Scientist: The target is a GNAT family acetyltransferase: MIREALPGDAPELGKLIILAMDDLAAKFVGSSDPNDAVPLFQKFAALPANQYSYENTLVYEDEEGVCGMINAYDGANLETLRTPFLDYLDKTYGFKHSPENETQSGEYYLDCISVSPRKQGKGIGKELIKAMIDHAVSRGQHTLGLLVNKENLKAEKLYAGLGFKTVEEVDFMGGRYYHMSNTELMH
The starting design is a 65-residue minibinder: NVTKAHLRWYTRDVVEMFGSDGGPLSPPRQKAYDAMIESLKPLAIKYGFTAQTVEQMAAEEKAKL

The predicted pose of the binder on its target:
């Protein structure tokens, strides 16, 4: 069952976000271990008005609990949404670098999607993407965008099968990504 | 489901994030704090509380710092 997240989902959201971000998450806390960033993302998932907030998140929940998530927000709001996060990183970890813009005005940006390893291979990721497309359409959005690491062929193939097309290649936080866009938000 | 106790916990998390400054917030941080408090109000209303409930909880949690 897919539902909107609540702040109480943050313990599981933080773990799920780390599965998707992996080494990128570790960079924010100055560590070589992505798991060191779990408390950081649990904190921000529980707070409103930021990139990783429950406000921007749908969860997949079954009888065993939350096992999947998808996070998206209006790309026009990137600076407003990331400012509290980057300010906290500076104060707490001395992270002073300003990341590249991962998104822009004119798209609803799918920032993160993650499915628990115990539930992978069951089509949950596809269901979450379809639910977020429906959510974005209901809010008047006409274009969805995302970044997928060029090395992640499985994810790229999944997005292509759902109508996303590569529109450019970009560098972000030391990685190489396809910027994929879906302008045909049809069933 | 969101109870009154849950709403107080969520409000406390916002207050504590900004409470480590130990004094008046700079204008940018005050703006961020205000935005976060305002974002809790639709959640509160959805579950049968009010915007004033959030303001009162925020004031009470701030007084504990």
């Amino acid at each position: 069952m897919i539902r909107e997240a609540l702040p109480g989902d943050a313990p599981e959201l933080g773990k799920l976000i780390i599965l998707a971000m992996d080494d990128l998450a570790a960079k924010f806390v100055g560590s070589s271990d992505p798991n060191d960033a779990v408390p950081l993302f649990q904190k921000f998932a529980a707070l409103p008005a930021n990139q990783y907030s429950y406000e921007n998140t749908l969860v997949y929940e079954d009888e065993e609990g939350v096992c999947g998530m998808i996070n998206a927000y209006d790309g026009a709001n990137l600076e407003t949404l990331r400012t509290p996060f980057l300010d906290y990183l500076d104060k707490t970890y001395g992270f002073k670098h300003s990341p590249e813009n991962e998104t822009q005005s004119g798209e609803y940006y799918l920032d993160c999607i993650s499915v628990s390893p115990r539930k992978q291979g069951k089509g949950i990721g596809k269901e979450l993407i379809k639910a977020m497309i429906d959510h974005a359409v209901s809010r008047g959005q006409h274009t969805l965008g995302l970044l997928v690491n060029k090395e992640n062929l499985k994810a790229e193939k999944l997005y292509a099968g759902l109508g996303f097309k590569t529109v450019e290649e970009v560098d972000f936080m030391g990685g190489r990504y396809y910027h994929m866009s879906n302008t045909e938000l049809m069933h | 489901n969101v109870t009154k106790a849950h709403l107080r916990w969520y409000t406390r998390d916002v207050v504590e994030m900004f409470g480590s400054d130990g004094g008046p917030l700079s204008p940018p941080r005050q703006k961020a704090y205000d935005a976060m408090i305002e974002s809790l109000k639709p959640l509160a209303i959805k579950y049968g509380f009010t915007a004033q409930t959030v303001e009162q909880m925020a004031a009470e949690e701030k007084a504990k710092l």
How does it sit?

Colleague: Mainly on its first two helices. Binder V14, M36, S39 and L40 gather around target P48, Y10 and L43 meet target P7, and M17 rests on target F44. Binder D21 and R29 form salt bridges with target K91 and D87, respectively. All structures and outcomes here are computed, with changes in binding read from a prediction model's score for the interface.

Scientist: What about P28Q+S39G, in helix 2? Binder P28 has no steady target contact, and S39 lies against target P48.

Colleague: The modelled interface improves greatly, and this becomes the template. Q28 hydrogen-bonds to target T83, while G39 skims target P48, Y54 and E55. Binder D13 gains a salt bridge with target K43, and F18 reaches target P84, though some packing on P48 goes. Glycine may allow a closer fit, but either mutation could be responsible.

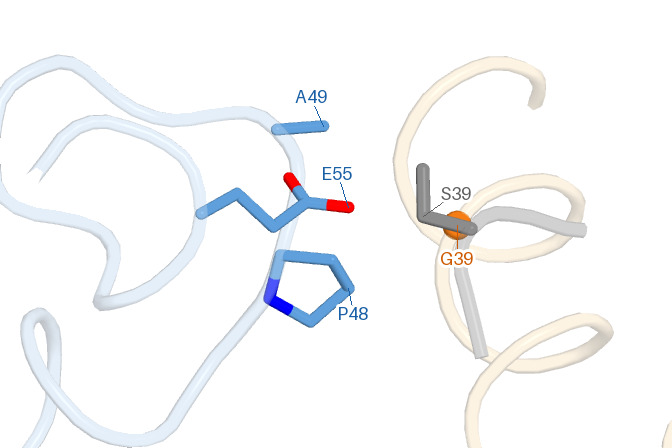
S39G near target P48, A49 and E55, with the old side chain gray, the new one orange and target residues blue. Throughout, dashed lines are the polar contacts of just the one model drawn; the text goes by what most predictions agree on, which may be fewer bonds.

Scientist: And L40A? That helix 2 leucine packs against target P48.

Colleague: It is expected to be a much weaker binder. Alanine hardly reaches the proline ring, so the leucine's nonpolar bulk probably matters.

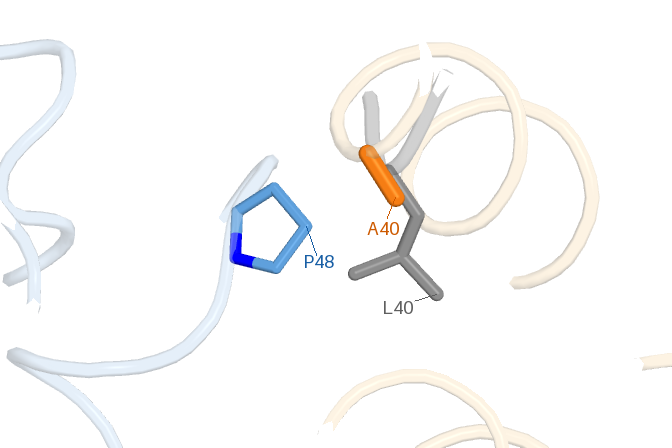
L40A beside target P48.

Scientist: Take W9K+S20G. Binder W9, in helix 1, makes no steady contact, and loop residue S20 hydrogen-bonds to target K91.

Colleague: The pair is expected to help and joins the template. Neither new residue holds the target, but binder M17's backbone now bonds to K91, while its packing on target Y88 goes. A more flexible loop might permit this, though the mutations aren't separated.

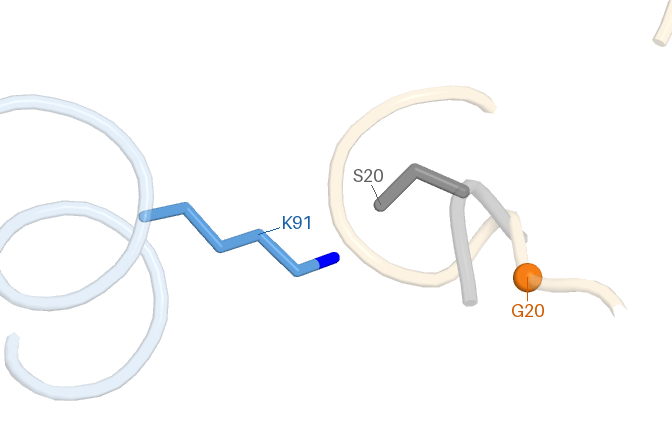
S20G near target K91.

Scientist: How does K31A+L40V fare? Binder K31 grazes target T80, and L40 covers target P48.

Colleague: It is far inferior by the score. A31 loses touch, V40 still meets P48, and binder A32 comes off target P84. Given L40A, I suspect valine is too short, but K31A may contribute.

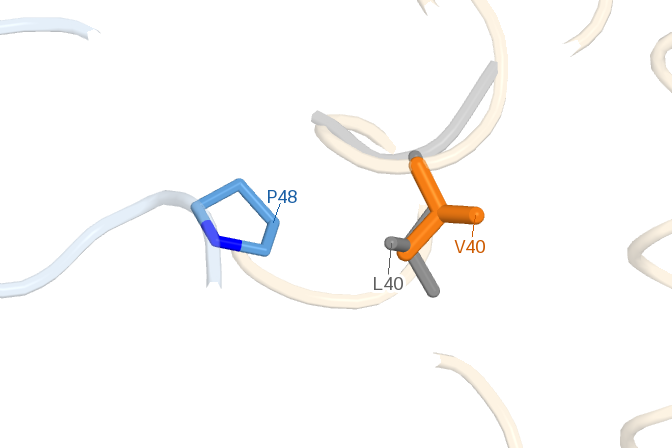
L40V beside target P48.

Scientist: What of K46R, where the helix 2 lysine just brushes target L6?

Colleague: The modelled interface is essentially unchanged, so the template keeps lysine. Arginine offers the same charge and the same faint contact.

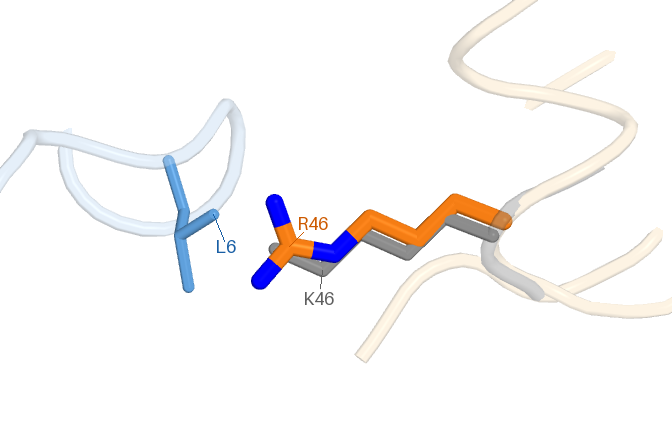
K46R near target L6.

Scientist: Consider R29E+A35S. Binder R29 packs and forms a salt bridge with target D87, while A35 lightly touches target A49.

Colleague: The modelled interface deteriorates sharply, leaving no reliable binding arrangement. Glutamate facing aspartate would plausibly turn attraction into repulsion, although A35S isn't tested alone.

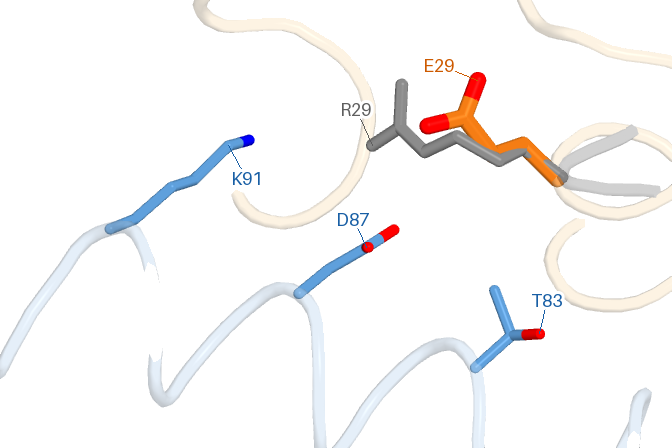
R29E, laid onto the template's pose, near target T83, D87 and K91.

Scientist: And M57I? That helix 3 methionine has no lasting contact with the target.

Colleague: It is about level by the score and isn't kept. Isoleucine also stays clear of the target, and contacts shifting elsewhere seem to make little difference.

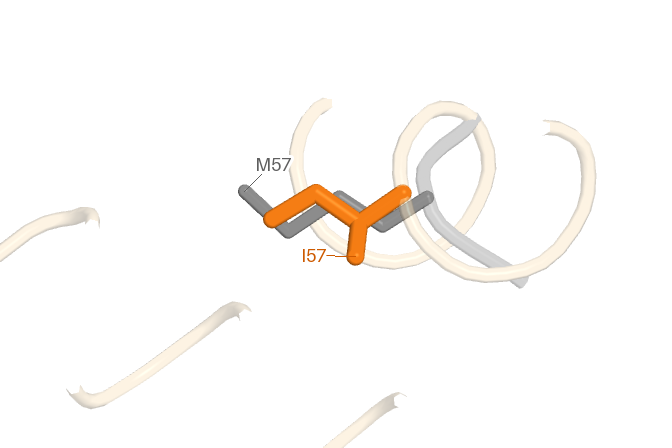
M57I, with no target residue close enough to draw.

Scientist: What does Y10E do? This helix 1 tyrosine lies against target P7, A46 and L47.

Colleague: It is expected to hurt. Glutamate only grazes target A46, L47 and P48, and binder D13 loses its packing on L47. A short, charged side chain is probably a poor substitute for a ring on this nonpolar patch.

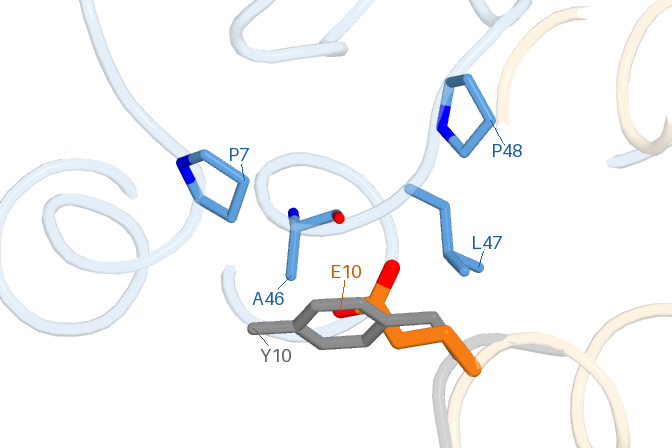
Y10E among target P7, A46, L47 and P48.

Scientist: How about F18M+L43F? Binder F18 rests on target P84, and L43 on target P7.

Colleague: That design is inferior by the score. F43 keeps P7, but M18 makes no steady contact, and binder M17's bond to target K91 goes. Binder Y33 now reaches target P84 and D87, apparently without making up for it. Losing the ring against proline may matter, though the blame could be shared.

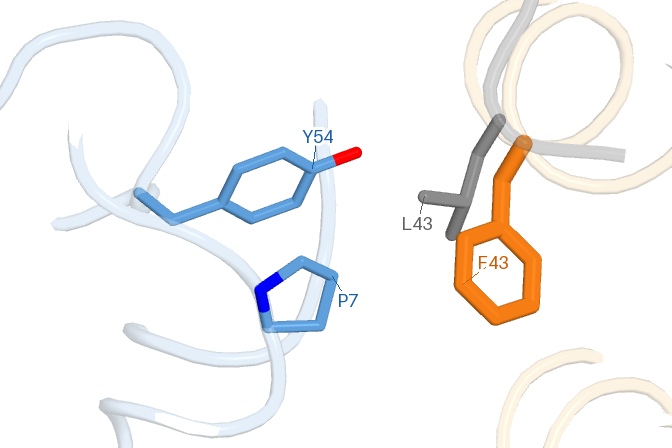
L43F near target P7 and Y54.

Scientist: Then V2F+A32Q? Binder V2, in a loop, brushes target P7, and A32, in helix 2, nestles against target T83 and P84.

Colleague: We would expect a weaker binder. F2 finds no partner. Q32 keeps P84 and hydrogen-bonds to target D87, but binder D13 loses target K43 and L47, and M17 loses target K91. The larger glutamine may push helix 1 out of place.

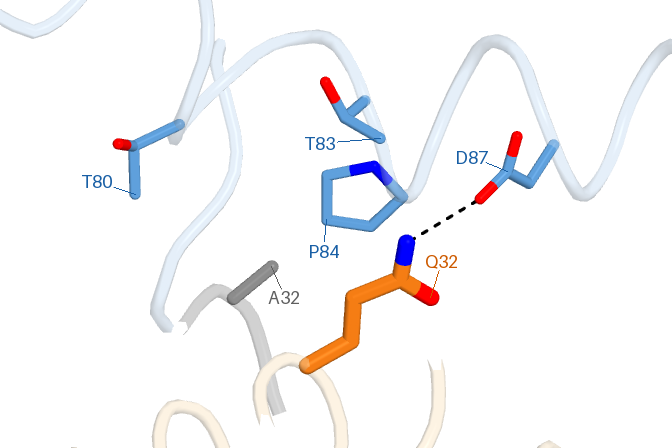
A32Q among target T80, T83, P84 and D87.

Scientist: What happens with M17I+G39S? Binder M17 packs on target F44 and bonds through its backbone to K91, while G39 skims target P48, Y54 and E55.

Colleague: The pair is expected to hurt badly, and the binder cannot be placed with confidence. Branched isoleucine may fit poorly where flexible methionine lies, or the restored serine may crowd the target.

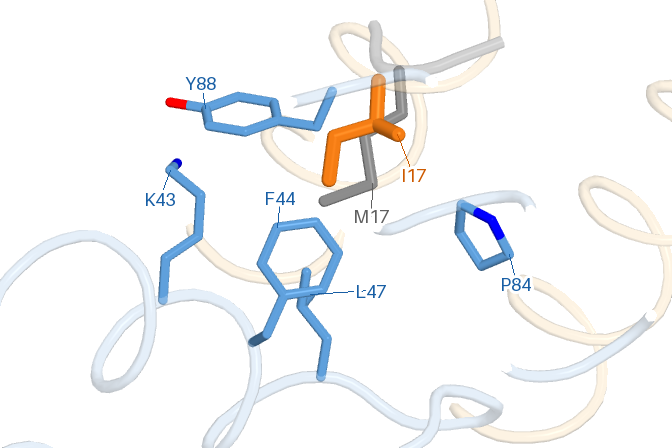
M17I among target K43, F44, L47, P84 and Y88.

Scientist: And V14Q? That helix 1 valine makes only slight contact with target L47.

Colleague: The modelled interface deteriorates severely, with no dependable pose. So light a contact doesn't explain that. Perhaps a longer, polar side chain disrupts a tight nonpolar spot, or the binder's own fold.

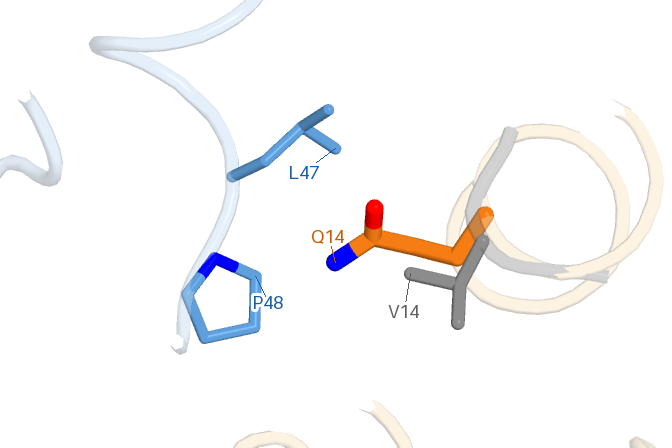
V14Q near target L47 and P48.

Scientist: What about M17L+K46P? Binder M17 holds target F44 and K91, and K46 brushes target L6.

Colleague: By the score, it is inferior. L17 packs against target K43, F44 and Y88 but lacks the K91 bond, and P46 makes no steady contact. Binder D13, A32 and M36 each lose a contact too. Leucine may seat differently, or proline may distort helix 2.

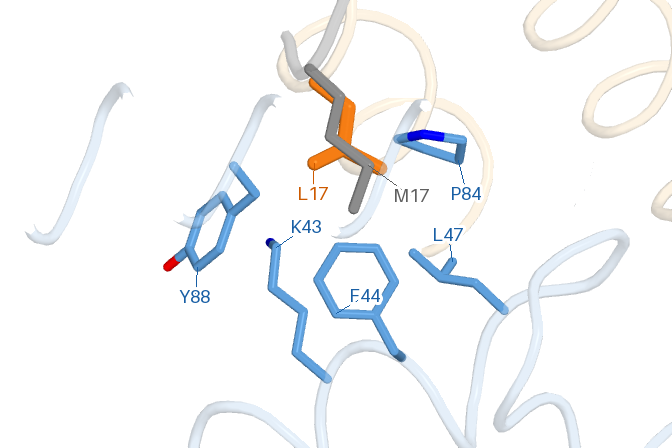
M17L among target K43, F44, L47, P84 and Y88.

Scientist: Take Q28K+I45E. Binder Q28 hydrogen-bonds to target E79 and T83, and I45 has no steady partner.

Colleague: Predicted binding is about the same, and the template stands. K28 forms a salt bridge with E79 and leans on T83, while E45 stays free. One polar interaction seems to replace another.

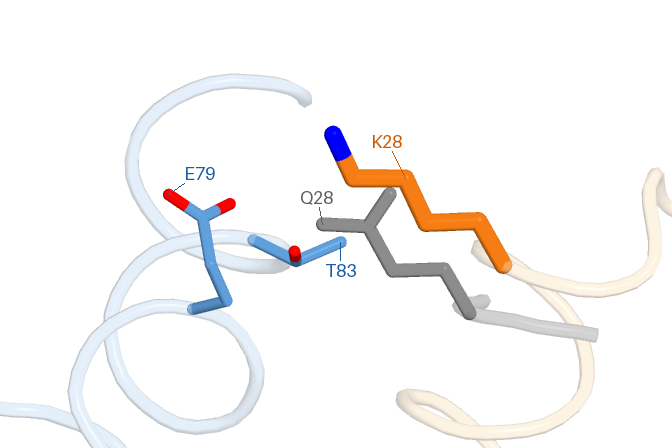
Q28K near target E79 and T83.

Scientist: How does A32Y+L43Y compare? Binder A32 sits against target T83 and P84, and L43 against target P7.

Colleague: This is expected to be a far weaker binder. Both tyrosines keep those partners, but binder M17 loses target K91, F18 loses P84, and Q28 loses its bond to T83. The added bulk may wedge the surfaces apart.

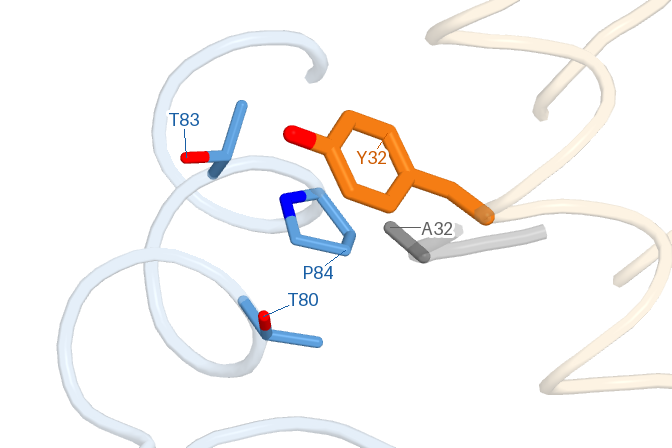
A32Y near target T80, T83 and P84.

Scientist: And P42R? That proline sits in helix 2 with no steady target contact.

Colleague: The design is superior by the score and becomes the template. R42 forms a salt bridge with target E55. That charge pairing is a likely reason, and removing proline may also steady the helix.

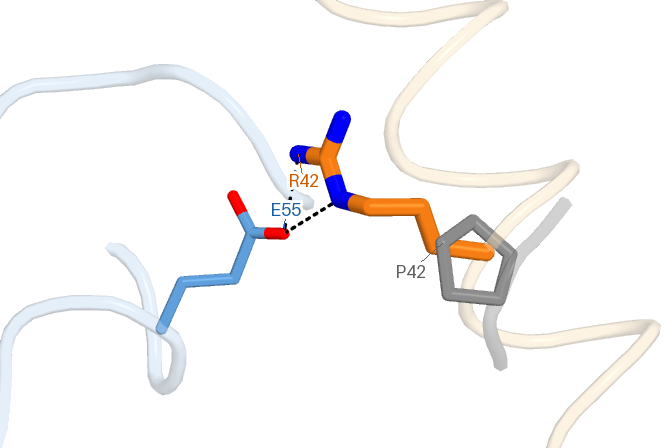
R42 replacing proline beside target E55.

Scientist: What of D13R+R29E? Binder D13 pairs with target K43 and packs on L47, while R29 pairs with target D87.

Colleague: The modelled interface deteriorates drastically, and no trustworthy pose emerges. Each reversal would put like charges face to face, probably repelling the target, though their shares are unknown.

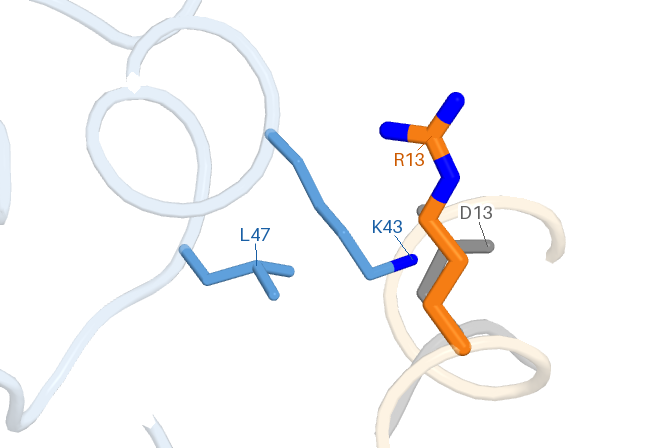
D13R, laid onto the template's pose, near target K43 and L47.

Scientist: And V14K+A32F? Binder V14 now packs against target L47, and A32 against target T83 and P84.

Colleague: These are expected to hurt greatly, leaving the binder's placement uncertain. Lysine brings charge to a nonpolar spot, and phenylalanine brings bulk to a close one. Either would fit the earlier results at these positions.

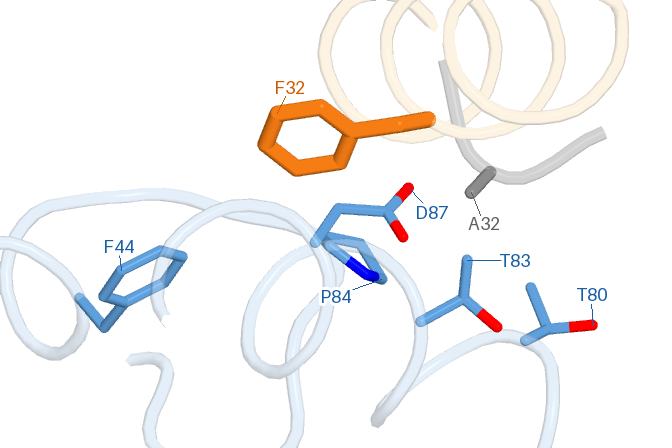
A32F among target F44, T80, T83, P84 and D87.

Scientist: Which design comes out best overall?

Colleague: The one carrying W9K+S20G+P28Q+S39G+P42R, which has a confidently modelled interface and is expected to be a much stronger binder than the start: NVTKAHLRKYTRDVVEMFGGDGGPLSPQRQKAYDAMIEGLKRLAIKYGFTAQTVEQMAAEEKAKL

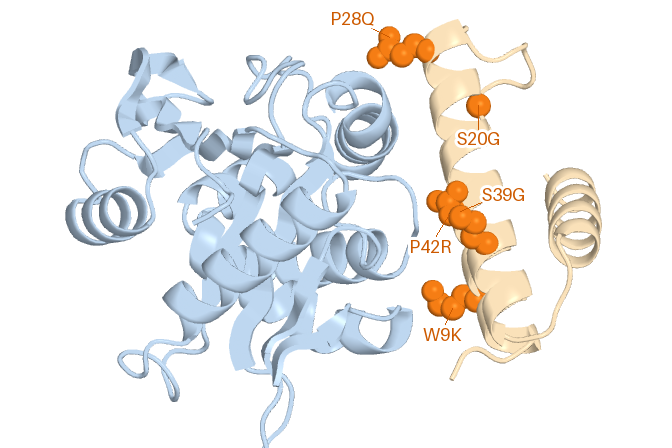
The final complex, with the target pale blue, the binder pale orange and side chains that differ from the start as orange spheres.

Scientist: So what does this target want from a binder?

Colleague: The predictions favor a nonpolar center with matched charges around it. Single mutations give the clearest support to binder L40 on target P48, Y10 on target P7 and L47, V14 on L47, and R42 opposite target E55.

Evidence from paired mutations is less certain. It favors flexible M17 against target F44, aromatic F18 and small A32 on target P84, L43 on target P7, and glycine at 39. It also favors acidic D13 facing target K43, basic R29 facing target D87, and glutamine or lysine at 28 near target E79 and T83.

The predictions argue against shortening L40, putting long polar side chains at 14, placing acid at 10, enlarging A32 or L43, and reversing the salt-bridge charges.